# Nanobody mutations on the helical face of a RelE/ParE toxin

The surface covered by this nanobody is a mostly helical face on which acidic and hydrophobic side chains lie close together. It belongs to the target, a RelE/ParE family toxin of a type II toxin-antitoxin system from Myxococcota. Nothing here has been tested at the bench, so structures and binding outcomes alike are computed.

Target sequence: MKKPLRVDAEAEDEIARAIDRYEHEREGLGAEFWDELKTAMRTLEAPGPECGPVIGLPRELGVRRKLLIRFPYAIVFVEGDTFVRVISVMHGHRRPAYWNRRL

Starting nanobody: EVQLVESGGGLVQAGGSLRLSCAASGSISGALLMGWYRQAPGKQRVVVASIRKNGVTNYSNSVKGRFTISRDNAKNTVYLQMNSLKPEDTAVYYCWLRFANLSSYWGQGTQVTVSS

Predicted structure:
């Protein structure tokens, strides 16, 4: 069953900051980041088993994450009864396969 | 859709100032990110300044301290105040917006020419 997303204001600004940073690095790179982020966020309307817990938080809080593939970012979310809440879009370096391929 | 019209370009001597305006045909209050690119003849288009929805600004190193981006949501306008202009600032300047619904809008550009 699909649930709508609700994106916290802080997560919205984290998205804008990432887009801005990538656009300042290379024109169009922010658009590429946004395209992947959008695709990943749409999967969160029915999150699958690939969305593991956030390390360092109690599992009973229900805080999970979805990792982007091309960019070292994670979407941090909680699945509620009627909607999925996106809490953060955070930069991460804990997945060596992601950032090792960047180099 | 939203249309963007840049104005305020022109010919100015080195050391001078110009203020660019980008008037939007619709509300900019929902824009996640707004900014200015410039393109000199034969060169790649590069970002010079940006401003986020929460008002935080970012500048390229080549213009930091000389240029100031701002927005006026009531007038649906983005500004670029350019001070201490140099010949290497000569370019076509484009404004742009990005909204959370993935729409992006670009202006037609305004020419800035800085003579020595």
């Amino acid at each position: 069953m699909k649930k709508p997303l609700r994106v916290d204001a802080e997560a919205e600004d984290e998205i804008a900051r990432a887009i801005d940073r990538y656009e300042h690095e290379r024109e169009g790179l922010g658009a590429e980041f946004w395209d992947e982020l959008k695709t990943a966020m749409r999967t969160l309307e029915a999150p699958g088993p690939e969305c593991g817990p956030v390390i360092g938080l109690p599992r009973e809080l229900g805080v999970r994450r979805k990792l982007l593939i091309r960019f070292p970012y994670a979407i941090v979310f909680v699945e509620g009864d009627t909607f999925v809440r996106v809490i953060s879009v955070m930069h991460g370096h804990r997945r060596p396969a992601y950032w090792n391929r960047r180099l | 859709e939203v249309q963007l019209v840049e104005s305020g370009g022109g010919l100015v001597q080195a050391g001078g100032s110009l203020r660019l305006s980008c008037a939007a045909s619709g509300s900019i209050s929902g824009a996640l990110l707004m900014g200015w690119y410039r393109q000199a003849p034969g060169k790649q288009r590069v970002v010079v300044a940006s401003i986020r929805k929460n008002g935080v600004t970012n500048y390229s190193n080549s213009v930091k301290g000389r240029f100031t981006i701002s927005r006026d949501n009531a007038k649906n306008t983005v500004y670029l105040q350019m001070n201490s202009l140099k010949p290497e600032d000569t370019a076509v300047y484009y404004c742009w917006l990005r909204f959370a619904n993935l729409s992006s809008y670009w202006g037609q550009g305004t020419q800035v020419t800085v003579s020595s």

Numbering is sequential along each chain and follows no antibody scheme. Mutations always belong to the binder, and target residues are marked as such.

At the start, CDR1 residues L32 and L33 rest on target A16 and I19, and framework V47 on target E23. In CDR2, S50 and N58 meet target D20, R52 and N54 meet target D13, and K53 pairs with target E12. In CDR3, R98 lies against target W34 and L102 against target K38. Each design is built on and compared with the reference, the best design so far, which is initially the starting nanobody.

## S50G/N54D

S50G/N54D, both in CDR2, scores far below the reference. S50 and N54 originally hydrogen-bond to target D20 and D13. Glycine has no hydroxyl to offer and aspartate would face another acid, although the model finds no dependable pose in which to check either explanation.

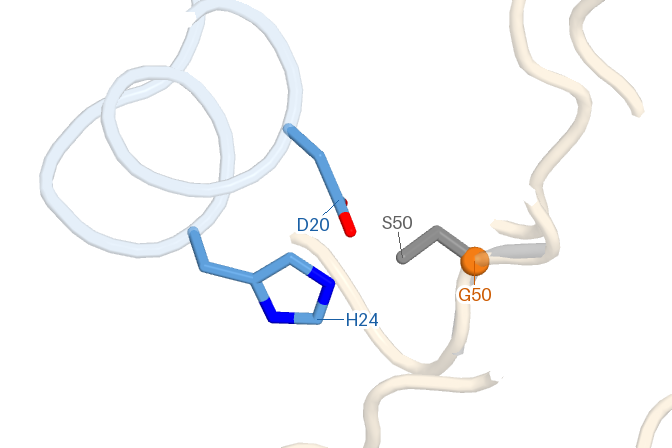
S50G is overlaid on the reference pose beside target D20 and H24, with the old side chain gray, the new one orange and target residues blue. Here and below, any dashes link polar atoms that lie close in one sampled model; the description keeps to bonds found in a majority of the models.

## N54S/Y59W/R98G

With N54S/Y59W/R98G, predicted affinity is much lower, and the binder's position becomes uncertain. Glycine removes the CDR3 side chain that covers target W34, while serine shortens the CDR2 partner of target D13. Y59, also in CDR2, has no lasting contact to lose.

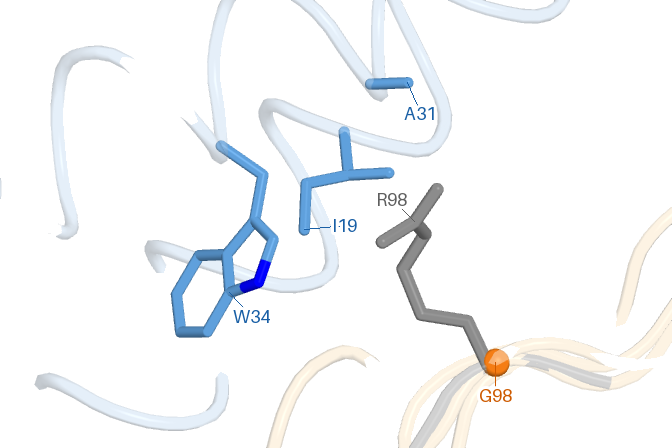
R98G is overlaid on the reference pose near target I19, A31 and W34.

## K53G/N58D

The CDR2 pair K53G/N58D brings a large predicted loss, with no reliable complex. Glycine cannot keep the salt bridge to target E12, and aspartate puts a negative charge where N58 touches target D20. Both plausibly worsen the match to an acidic surface.

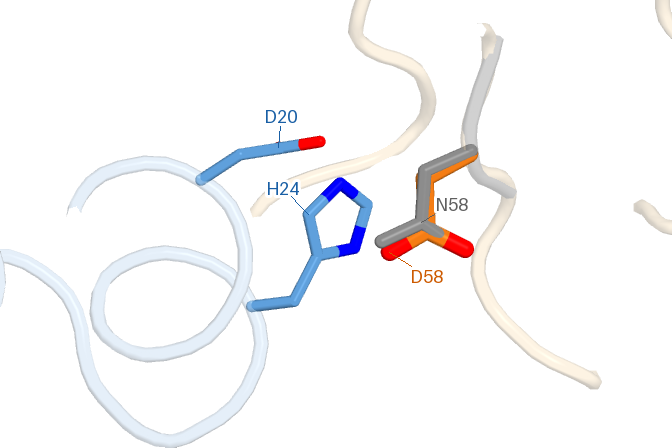
N58D is overlaid on the reference pose beside target D20 and H24.

## S50D/N58S

S50D/N58S is far less likely to bind, by the model, which cannot place it with confidence. Both CDR2 positions normally touch target D20. An acid at 50 would trade a hydrogen bond for repulsion, and serine at 58 offers less packing surface.

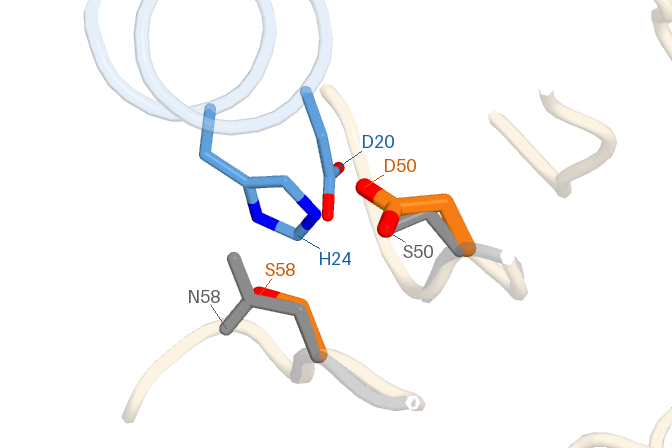
S50D and N58S are overlaid on the reference pose with target D20 and H24.

## L32I/R98Y/A100S

L32I/R98Y/A100S scores above the reference and takes its place. In CDR1, L32 touches target A16, whereas I32 lies against target E12, I15 and W34, and L33 picks up the A16 contact. In CDR3, Y98 keeps target W34 and adds I19, a hydrophobic setting that probably suits a ring better than a charge.

Where A100 only grazes target E12, S100 hydrogen-bonds to it and touches target V7. The unchanged S104 also gains a hydrogen bond to target K38. Credit cannot be divided among the mutations.

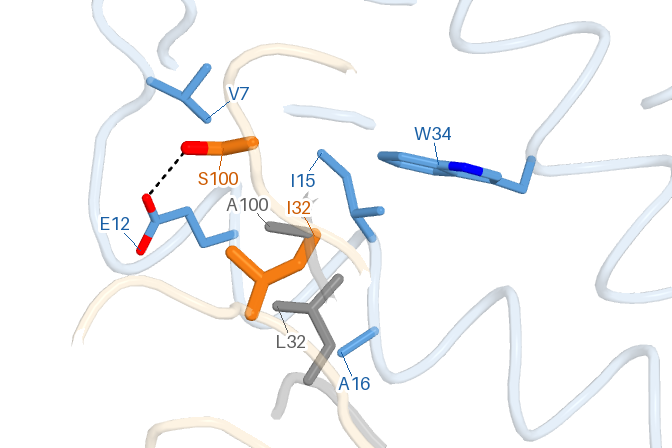
L32I and A100S are shown with target V7, E12, I15, A16 and W34.

## I32V/K53L

Predicted affinity drops sharply with I32V/K53L, and no trustworthy pose emerges. Valine shortens the CDR1 side chain that reaches target I15 and W34. Leucine in CDR2, like glycine earlier, cannot form the salt bridge of K53 with target E12.

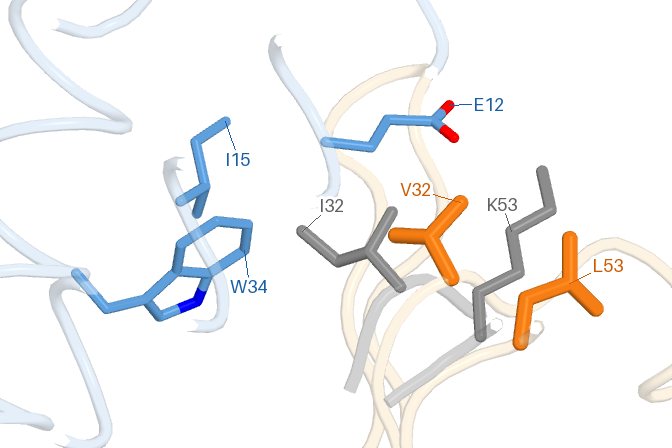
I32V and K53L appear with target E12, I15 and W34.

## S50V/R52M/F99L

S50V/R52M/F99L falls far below the reference, without a settled binding mode. R52 now bridges target D13 and D20 while lying over A16 and R17. Methionine might keep the packing but not the charge pairing, and valine cannot make the S50 hydrogen bond to target D20. F99 in CDR3 only brushes target W34.

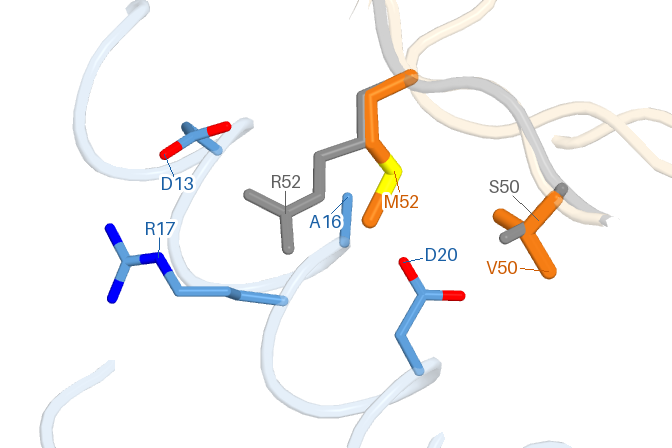
R52M and S50V are overlaid on the reference pose near target D13, A16, R17 and D20.

## R52W/K53H/F99M

For R52W/K53H/F99M, the predicted loss is large and the pose unresolved. Tryptophan and a mostly neutral histidine replace the CDR2 cations that pair with target E12, D13 and D20. This seems a likelier cause than the change at peripheral F99.

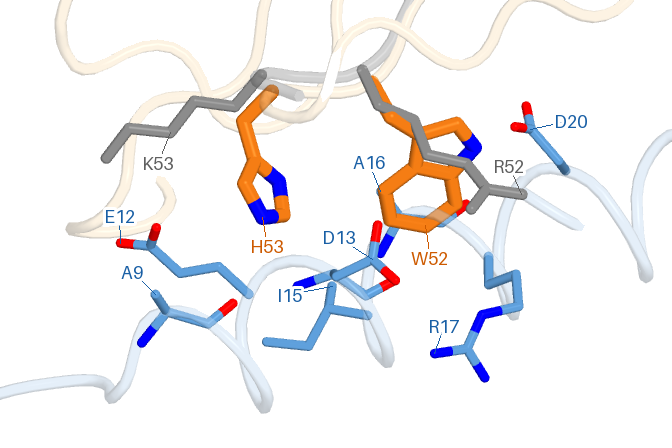
R52W and K53H are overlaid on the reference pose among target A9, E12, D13, I15, A16, R17 and D20.

## L33F/Y98S/L102K

The model rates L33F/Y98S/L102K much less likely to bind and gives no credible placement. In CDR3, serine removes the ring on target I19 and W34, and lysine adds positive charge where L102 contacts target K38, M41 and R42. In CDR1, phenylalanine may crowd target A16 and I19.

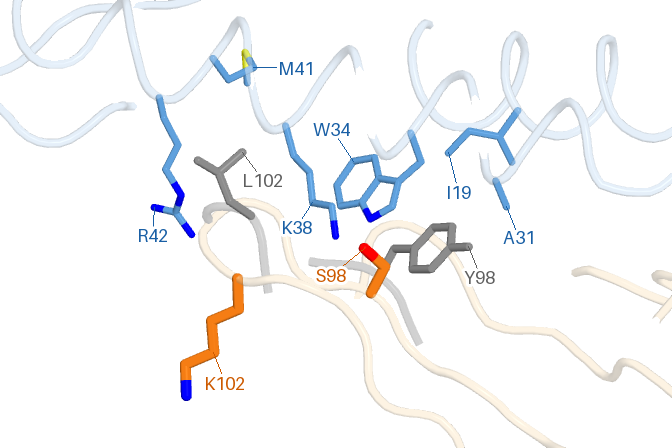
L102K and Y98S are overlaid on the reference pose with target I19, A31, W34, K38, M41 and R42.

## Y98W/S100T/L102I

Y98W/S100T/L102I, all in CDR3, has much lower predicted affinity and no secure pose. Each mutation keeps its chemical class but changes shape, enlarging the ring on target W34 and adding branches near the backbone beside target E12 and M41. This loop may need a close steric fit.

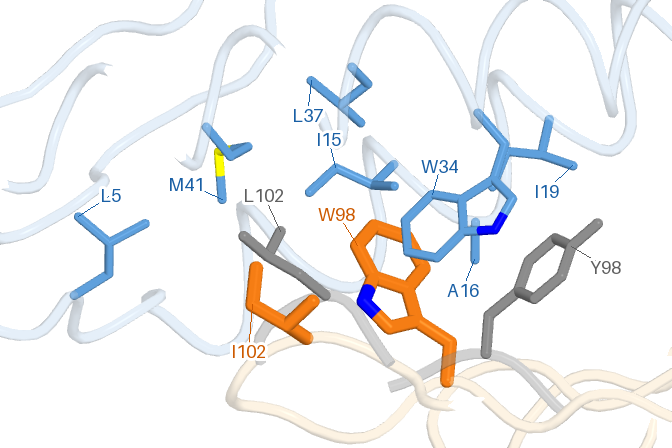
L102I and Y98W are drawn with target L5, I15, A16, I19, W34, L37 and M41.

## S50Y/L102Y

S50Y/L102Y scores well below the reference, and its placement is doubtful. Tyrosine may be too large for the CDR2 site where serine bonds to target D20. The CDR3 tyrosine replaces leucine against target K38, M41 and R42, but its own effect is not separable.

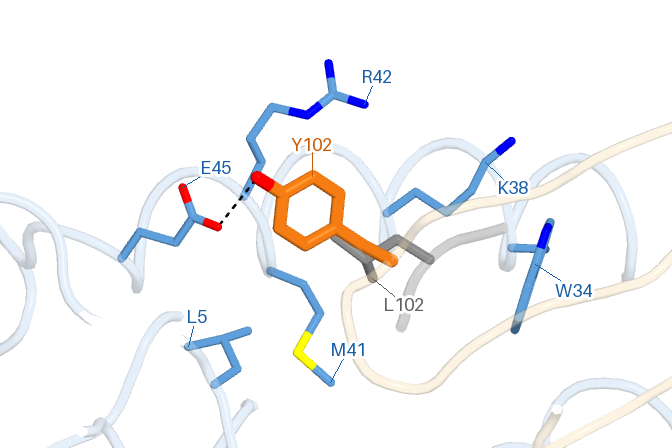
L102Y is shown with target L5, W34, K38, M41, R42 and E45.

## S50N/R52F/N58Y

A large predicted loss follows S50N/R52F/N58Y, again without a firm pose. All of these CDR2 positions contact target D20 in the reference. Phenylalanine forfeits the salt bridges of R52, and the bulkier residues at 50 and 58 may obstruct the approach.

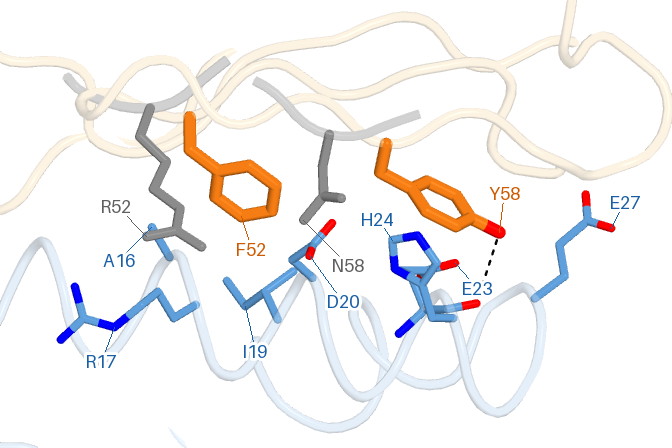
R52F and N58Y appear with target A16, R17, I19, D20, E23, H24 and E27.

## Y98W/S100A

Y98W/S100A in CDR3 is far less likely to bind, by the model. Tryptophan keeps target I19 and W34 and adds A31, while L33 and L102 also gain packing. However, alanine loses the hydrogen bond to target E12 and the contact with V7, and S104 releases target K38. The added packing apparently does not compensate, though either mutation could be responsible.

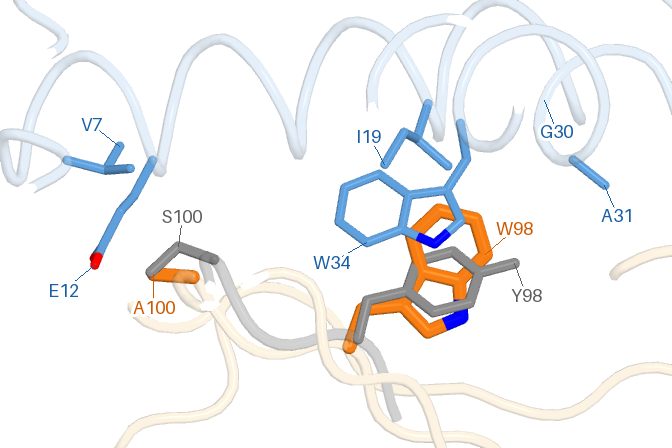
Y98W and S100A are drawn with target V7, E12, I19, G30, A31 and W34.

## N58R/L102F

N58R/L102F gives a predicted gain and becomes the reference. In CDR2, R58 preserves packing on target D20 and H24 and adds a salt bridge to D20. In CDR3, F102 keeps target K38 and M41 and exchanges R42 for W34 and L37, a more hydrophobic setting for its ring. Either mutation, or both, could account for the gain.

Elsewhere, I32 takes over target A16 from L33, which reaches target D20, and V47 meets target H24. S100 leaves target V7 and S104 loses its bond to target K38, so neither contact appears essential.

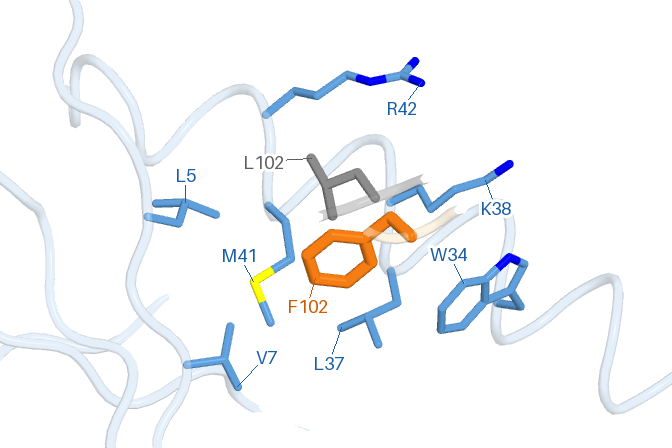
L102F is shown among target L5, V7, W34, L37, K38, M41 and R42.

## A31V/M34A/S104A

Predicted affinity is higher with A31V/M34A/S104A, which is carried forward as the reference. CDR1 positions 31 and 34 make no persistent target contact before or after, and CDR3 position 104 still only skims target W34. The backbone of F102 gains a hydrogen bond to target W34, while I32 leaves target I15. The mutated residues' contacts do not explain the result, which may reflect loop positioning.

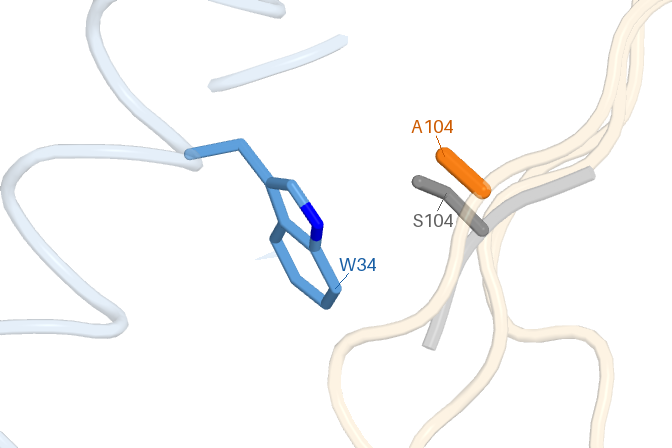
S104A is shown beside target W34.

## L33T/R52E

L33T/R52E scores far below the reference. In CDR1, threonine retains target I19 and D20, adds A16 and hydrogen-bonds to D20. In CDR2, glutamate still lies on target A16 and R17 but loses the D13 salt bridge and sits near the like charge of D20. N54 also loses its bond to target D13. Charge reversal is a plausible cause, although it is not isolated.

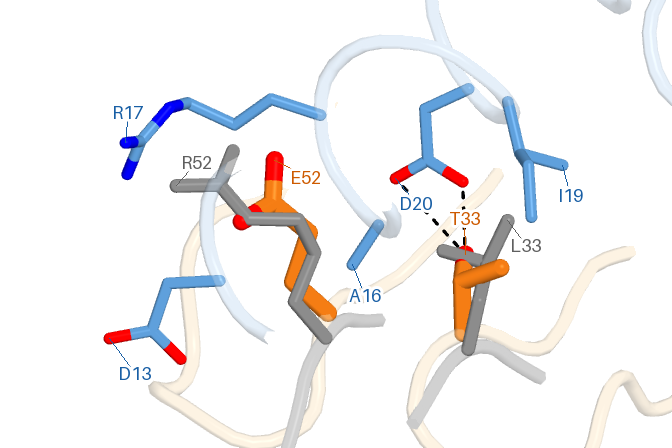
R52E and L33T appear with target D13, A16, R17, I19 and D20.

## L33T/N54S/F99S

The predicted loss from L33T/N54S/F99S is large. S54 preserves the hydrogen bond to target D13, and position 99 remains marginal to target W34. T33 again bonds to target D20, but the S50 hydrogen bond and R58 salt bridge to that residue disappear. Threonine may be displacing better partners, a cost that a new contact between Y98 and target A31 does not seem to offset.

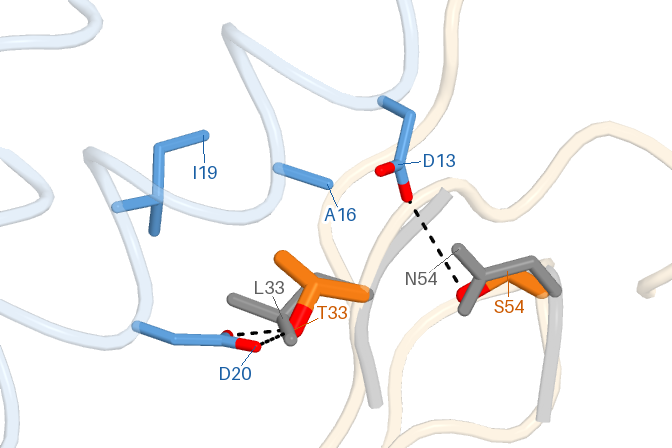
L33T and N54S are drawn with target D13, A16, I19 and D20.

## L33G/R52F/R58N

With L33G/R52F/R58N, binding is much less likely, by the model, and no convincing complex forms. Glycine removes the CDR1 packing on target I19, and the CDR2 mutations remove the arginines paired with target D13 and D20.

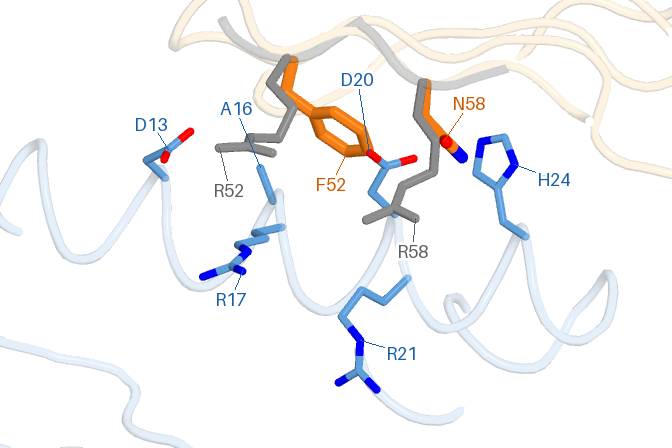
R52F and R58N are overlaid on the reference pose near target D13, A16, R17, D20, R21 and H24.

## Y98V/S100Y

Y98V/S100Y in CDR3 lowers predicted affinity greatly. Unlike tyrosine, V98 keeps no stable contact with target I19 or W34, and I32 also loses target W34. Y100, like the serine it replaces, scarcely reaches target E12. The hydrophobic patch is left less covered, which probably explains the loss.

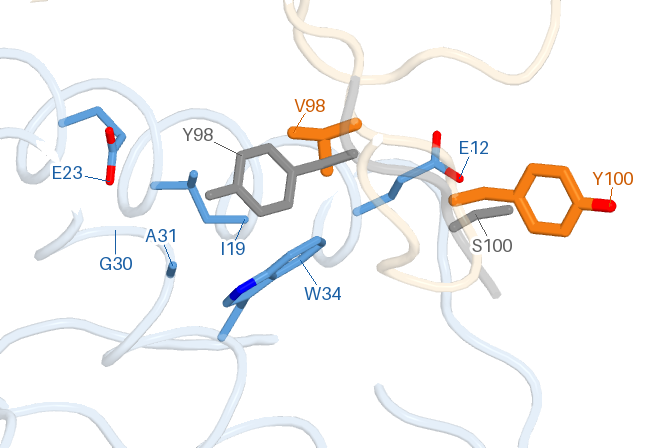
Y98V and S100Y are shown with target E12, I19, E23, G30, A31 and W34.

## What this target wants from a binder

The best design overall carries A31V/L32I/M34A/N58R/R98Y/A100S/L102F/S104A. It scores far above the starting nanobody, and its interface is predicted with confidence.

Final nanobody: EVQLVESGGGLVQAGGSLRLSCAASGSISGVILAGWYRQAPGKQRVVVASIRKNGVTRYSNSVKGRFTISRDNAKNTVYLQMNSLKPEDTAVYYCWLYFSNFSAYWGQGTQVTVSS

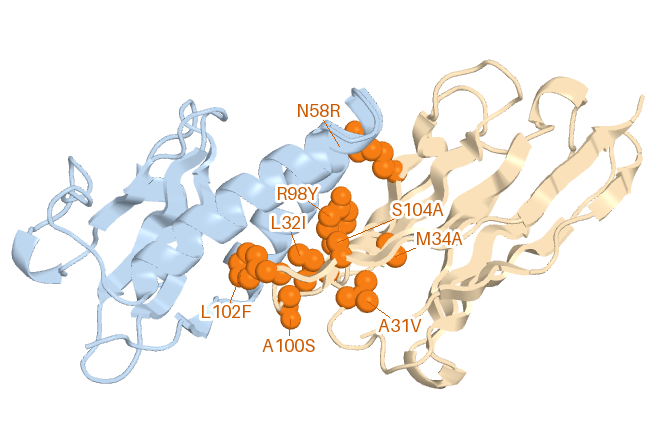
The whole final complex has the target in pale blue, the binder in pale orange and side chains that differ from the start as orange spheres.

The predictions favor cations and hydrogen-bond donors in CDR2, facing the target's acids. K53 pairs with target E12, R52 and N54 with target D13, and R58 with target D20, while the small S50 bonds to target D20 and H24. Framework R45 and V47, never varied, extend the interface to target E27, E23 and H24.

On the hydrophobic patch, the model favors aliphatic residues in CDR1 and rings in CDR3. I32 covers target A16 and W34, L33 covers target I19, Y98 spans target I19 and W34, and F102 lies across target W34, L37, K38 and M41.

Designs are predicted to fare poorly when they put acids in CDR2, remove the charge at 52 or 53, replace S50 or L33, or exchange Y98 for a smaller or larger residue. Because every design combines mutations, these preferences are inferred from patterns and are not isolated effects.